# Designing a minibinder against TraD

The target is conjugal transfer protein TraD, from Alphaproteobacteria.

Target sequence: MKRRERTRHLIELGGLVVKAGVVKLVDDDRAVIIGMLTEAAARLRSEDREAVLTLWRRRGKRAFGSDD

Starting binder: SLDEALGLDLDEPARIITNLERLSANLSPETRSIVAKARSEFDHLRAGGLPLAEAQKLGASVILTIAQAIHSVKEDNGGDAASDRIDRAVFAD

This is the structural model for those sequences.
Amino acid sequence: MKRRERTRHLIELGGLVVKAGVVKLVDDDRAVIIGMLTEAAARLRSEDREAVLTLWRRRGKRAFGSDD
Amino acid sequence: SLDEALGLDLDEPARIITNLERLSANLSPETRSIVAKARSEFDHLRAGGLPLAEAQKLGASVILTIAQAIHSVKEDNGGDAASDRIDRAVFAD
Repeated sequence: MKRRERTRHLIELGGLVVKAGVVKLVDDDRAVIIGMLTEAAARLRSEDREAVLTLWRRRGKRAFGSDD
Repeated sequence: SLDEALGLDLDEPARIITNLERLSANLSPETRSIVAKARSEFDHLRAGGLPLAEAQKLGASVILTIAQAIHSVKEDNGGDAASDRIDRAVFAD
């Protein structure tokens, strides 16, 4: 990915963290934010991967409201 | 170079912050404050002189602060209804 595209992509990913509301919920504690994501990643490496992806995809689509 | 060390194109955050400053001029004090924070962090990063680890940390902070500023601009302009319009204005060349 070119540096310009990577920079924009990182800003868009940061936007997902903001939209989820976690920055305010944890008073922008970056250690808590990365800890939450690390725990989520561990579930995606587990035998529950497909069930977790199905659930999280449904929850994420509600957050954007755009699919329906 | 700093761009190479961070794997970023720093001209992109510079342009985005300039667009945010223009878009936020008449918006809430909260939104203007977040945009000012993005400008301050970015100017500090671009001035250089930081050890690599500190530059990487500040670069990540600039990215998140920009994301917070974009969100705040959207909230001041009607939330989800304004999202596409604000994104186009923020990322404009």

All structures and binding changes here are computational predictions, not measurements.

1. Problem: Suppose the binder carries E to W at position 12, in helix 2. Does it become a poorer binder? Solution: No, it is predicted to be about as good. E12 rests against target R4 and T7 and forms a salt bridge with R4. Tryptophan keeps the packing and reaches target R8, which may offset the lost charge pair. E12 stays.

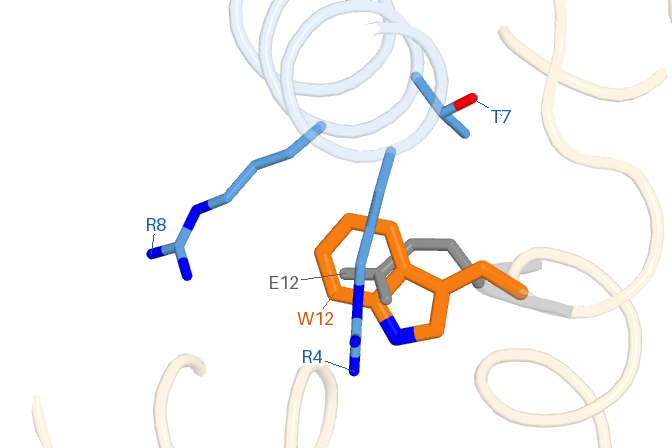
E to W at position 12, with the old side chain gray, the new one orange, and target R4, T7 and R8 blue. These views use one predicted model apiece and draw its polar contacts as dashes; the discussion ignores those that don't recur across predictions.

2. Problem: Does L to F at position 64, in helix 4, strengthen or weaken the complex? Solution: It strengthens the modelled complex. Leucine lies against target G14 and R30, and phenylalanine extends this to V17, V18 and V23. The larger ring probably covers this hydrophobic patch more fully. Binder E12 also gains packing against target R8, while binder R15 comes near that residue's like charge. This variant becomes the best design so far.

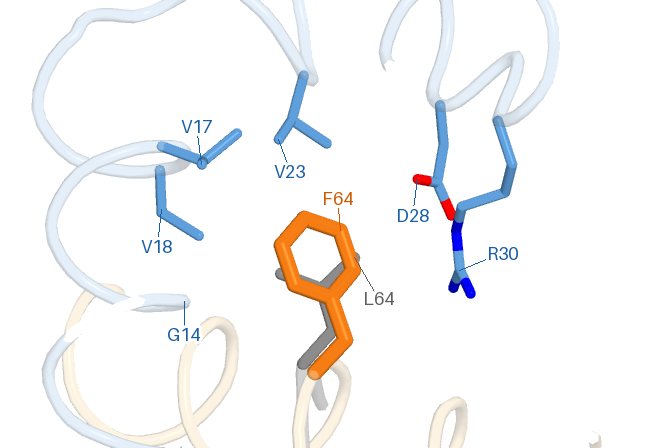
L to F at position 64, with target G14, V17, V18, V23, D28 and R30.

3. Problem: If P to Y at position 13, in helix 2, is made, does binding suffer? Solution: Yes, predicted binding suffers. Both side chains touch target T7, but binder L8 loses its packing there. The bulky ring finds no new partner and may disturb the neighboring loop. The replacement is dropped.

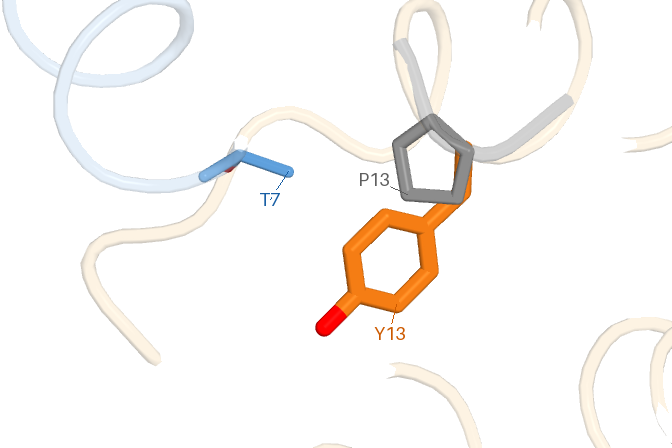
P to Y at position 13, with target T7.

4. Problem: Does the variant with H to R at position 44, in helix 3, outperform the best design so far? Solution: No, they are expected to bind alike. Neither residue keeps in contact with the target, so the added positive charge has no evident partner there. The replacement is not kept.

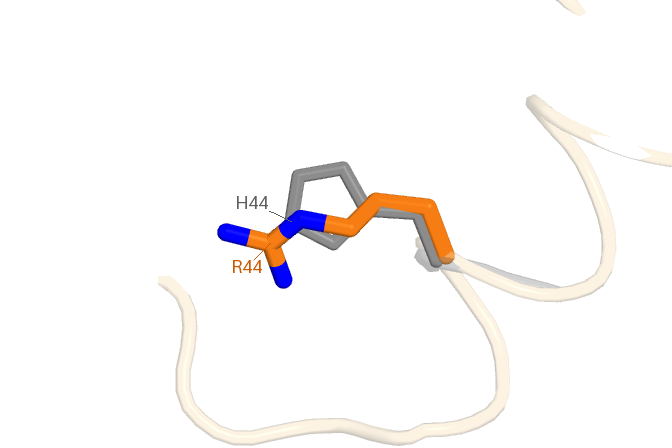
H to R at position 44, with no target residue near enough to draw.

5. Problem: Does E to A at position 30, in helix 3, tighten or loosen the grip on the target? Solution: Neither, according to the prediction. Alanine removes a salt bridge to target K24 and makes no lasting contact of its own. That bridge seems to contribute little, as is common when water competes for charged groups. E30 stays.

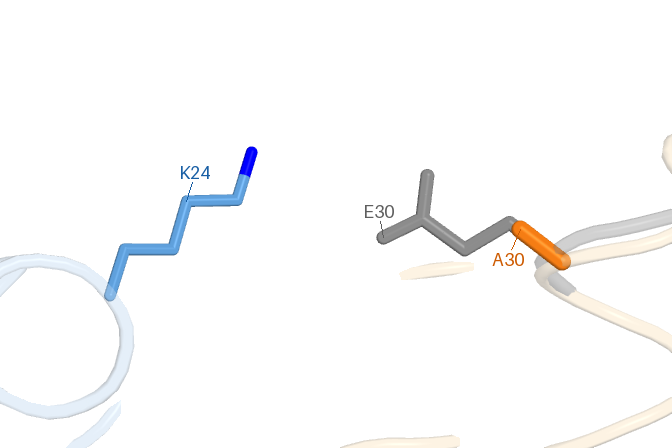
E to A at position 30, with target K24.

6. Problem: Suppose a binder loop carries P to S at position 51. Is the result a poorer binder? Solution: No, computed binding is much as before. Serine is more flexible and more polar than proline, but neither holds a contact with the target here. P51 stays.

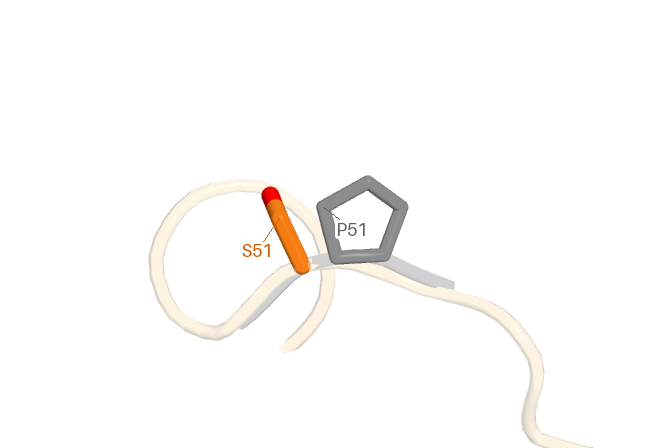
P to S at position 51, with no target residue close enough to show.

7. Problem: Does A to L at position 67, in helix 4, strengthen or weaken the complex? Solution: It is predicted to weaken it greatly. Alanine sits against target G14, where the absence of a side chain lets the helices approach closely. Leucine is probably too large for that gap. This variant cannot be placed reliably on the target, however, so its contacts are unknown. A67 stays.

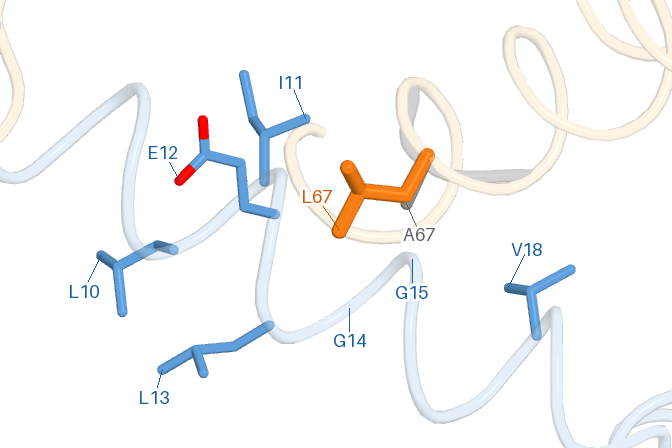
A to L at position 67, overlaid on the earlier design's pose, with target L10, I11, E12, L13, G14, G15 and V18.

8. Problem: If H to F at position 71, in helix 4, is made, does binding suffer? Solution: No, it holds steady in the model. Histidine leans on target V18, and phenylalanine touches both V18 and K19. Either ring apparently covers the valine adequately, and the extra contact brings no clear benefit. H71 stays.

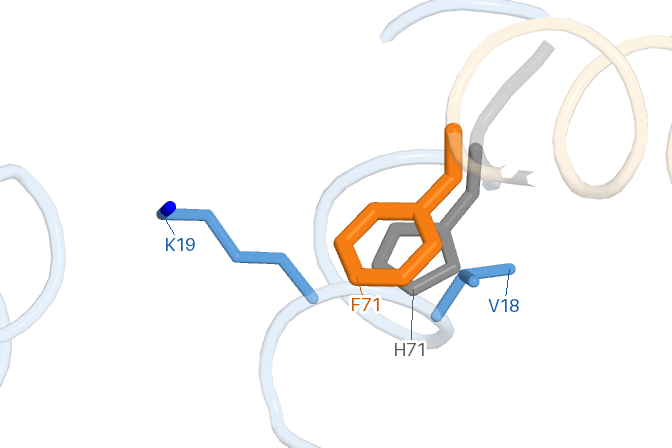
H to F at position 71, with target V18 and K19.

9. Problem: Does the variant with Q to I at position 68, in helix 4, outperform the best design so far? Solution: Yes, it is predicted to bind better. Glutamine only grazes target V18, V23, D28 and R30, whereas isoleucine settles against V23. A nonpolar side chain probably suits that valine better than an amide does. Other gains may help too: binder K37 forms a salt bridge with target D28, binder S61 hydrogen-bonds to target R30, and binder F64 reaches target I33. I68 is carried forward with F64.

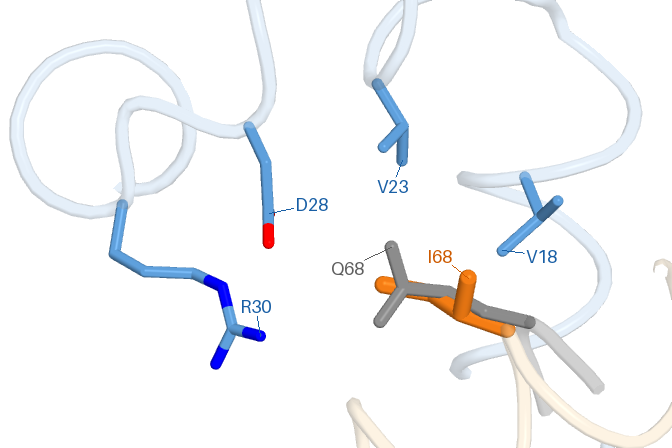
Q to I at position 68, with target V18, V23, D28 and R30.

10. Problem: With I68 now in place, does H to R at position 44 tighten or loosen the grip? Solution: Likely neither, as computed binding is about the same. This helix 3 position still has no stable target contact with either side chain. H44 stays.

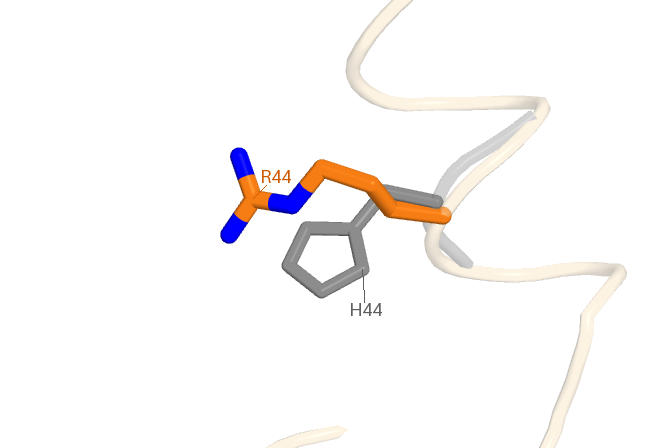
H to R at position 44, with no target residue within drawing range.

11. Problem: Suppose helix 2 carries P to L at position 13. Does the design become a poorer binder? Solution: No, it is predicted to be a better one. Leucine contacts target T7, as proline does. Meanwhile binder D3 gains packing against target R3, and binder E12 loses its contact with target T7. Tyrosine also touches T7 yet fares worse, so neither that contact nor removing proline explains the gain alone. Leucine's size and shape may simply fit better. L13 joins F64 and I68.

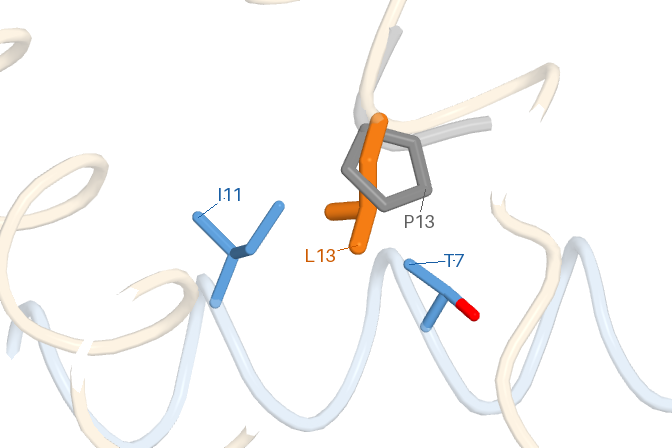
P to L at position 13, with target T7 and I11.

12. Problem: Does L to D at position 8, in the loop before helix 2, strengthen or weaken the complex? Solution: It sharply weakens the predicted complex. Leucine only brushes target R3, R6, T7 and L10. Aspartate packs against target R3, and binder E12 regains target T7, but binder D3 loses its contact with R3. Binder D9 also loses its packing against target R4 and its backbone hydrogen bond to target T7. Although an acid looks well suited to the nearby arginines, it seems to pull the loop out of position. L8 stays.

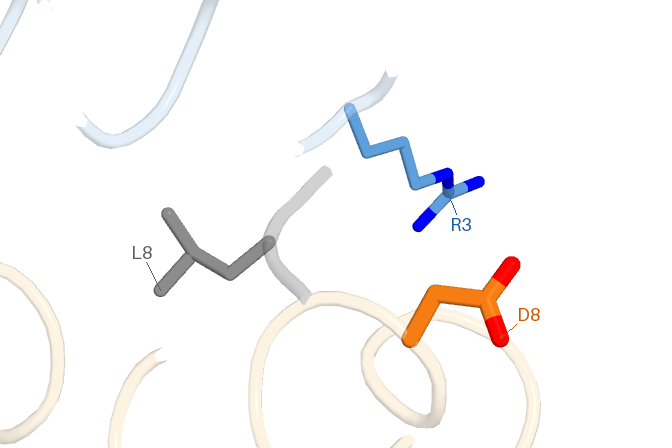
L to D at position 8, with the old binder overlaid on the new pose and target R3 shown.

13. Problem: If A to M at position 67, in helix 4, is made, does binding suffer? Solution: Yes, modelled binding suffers badly. Alanine contacts target G14, while methionine touches I11 and G15 as well. More contacts need not mean a better fit. Together with the leucine result, this suggests that extra bulk here keeps the helices from seating closely. A67 stays.

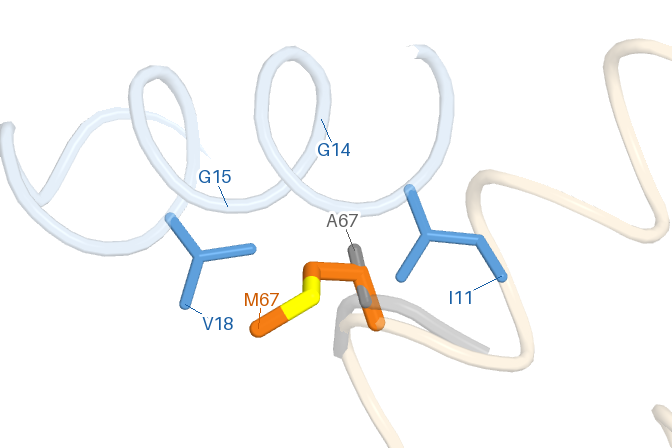
A to M at position 67, with target I11, G14, G15 and V18.

14. Problem: Does the variant with L to I at position 8 outperform the best design so far? Solution: No, they perform alike in the prediction. Both residues make only glancing contact with target R3, R6, T7 and L10. Set beside aspartate, this suggests that a hydrophobic side chain supports the loop, whatever its exact branching. L8 stays.

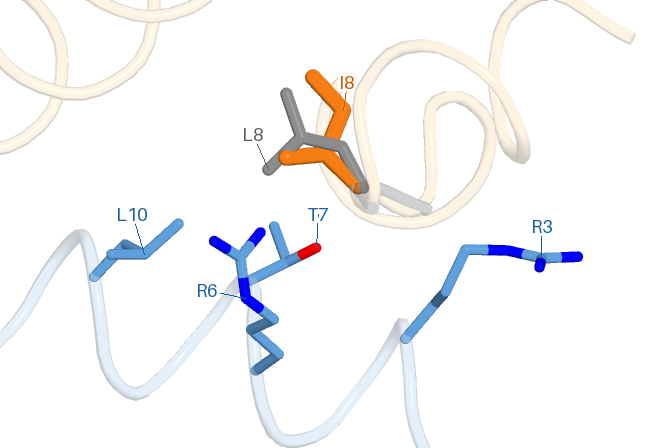
L to I at position 8, with target R3, R6, T7 and L10.

15. Problem: Does R to W at position 15, in helix 2, tighten or loosen the grip? Solution: It is expected to do neither. Arginine lies near the like charges of target R4 and R8. Tryptophan removes that possible repulsion but finds no steady contact, so the repulsion may be mild to begin with. R15 stays.

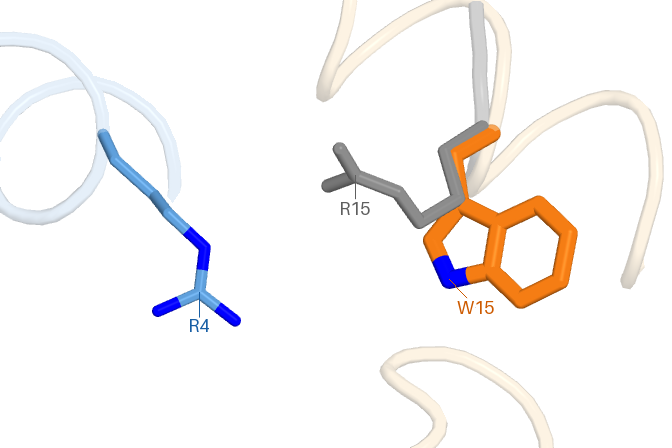
R to W at position 15, with target R4.

16. Problem: Suppose helix 5 carries F to Q at position 91. Does that make a poorer binder? Solution: No, predicted binding is about as good as before. Phenylalanine lies against target R8 and I11 and makes a backbone hydrogen bond to R8. Glutamine keeps only the packing against R8, and the contacts do not explain why the losses cost so little. F91 stays.

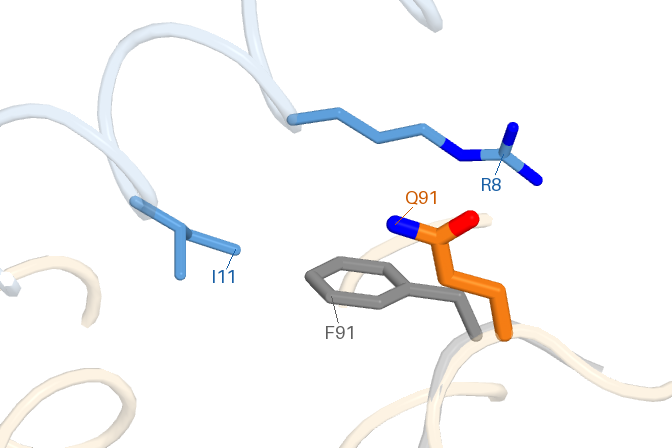
F to Q at position 91, with target R8 and I11.

The best design overall combines P to L at position 13, L to F at position 64 and Q to I at position 68. It is predicted to bind far better than the starting binder, and its interface is modelled with confidence.

Final binder: SLDEALGLDLDELARIITNLERLSANLSPETRSIVAKARSEFDHLRAGGLPLAEAQKLGASVIFTIAIAIHSVKEDNGGDAASDRIDRAVFAD

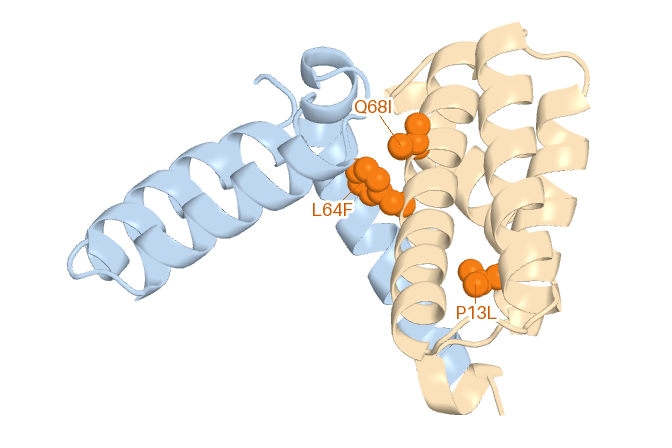
The whole final complex, with the target pale blue, the binder pale orange and the side chains that differ from the start as orange spheres.

Against this target, the predictions favor a close-fitting, largely hydrophobic face on binder helix 4. An aromatic F64 spans target G14, V17, V23, R30 and I33, a nonpolar I68 meets target V23, and a small A67 sits against target G14. Binder I63 and I66 cover target I11, and either histidine or phenylalanine at position 71 covers target V18. Alongside this face, binder S61 and T65 hydrogen-bond to target R30, and binder K37 pairs with target D28.

Near the target's arginine-rich start, the predictions favor leucine at binder position 13 and leucine or isoleucine at position 8, in a loop where binder G7 and D9 make backbone hydrogen bonds to target R6 and T7. Binder E12 and D93 pair with target R4 and R8, though tryptophan serves about as well at position 12. The replacements tried at binder positions 15, 30, 44, 51 and 91 make little computed difference. The predictions argue against bulk at position 67, aspartate at position 8 and tyrosine at position 13.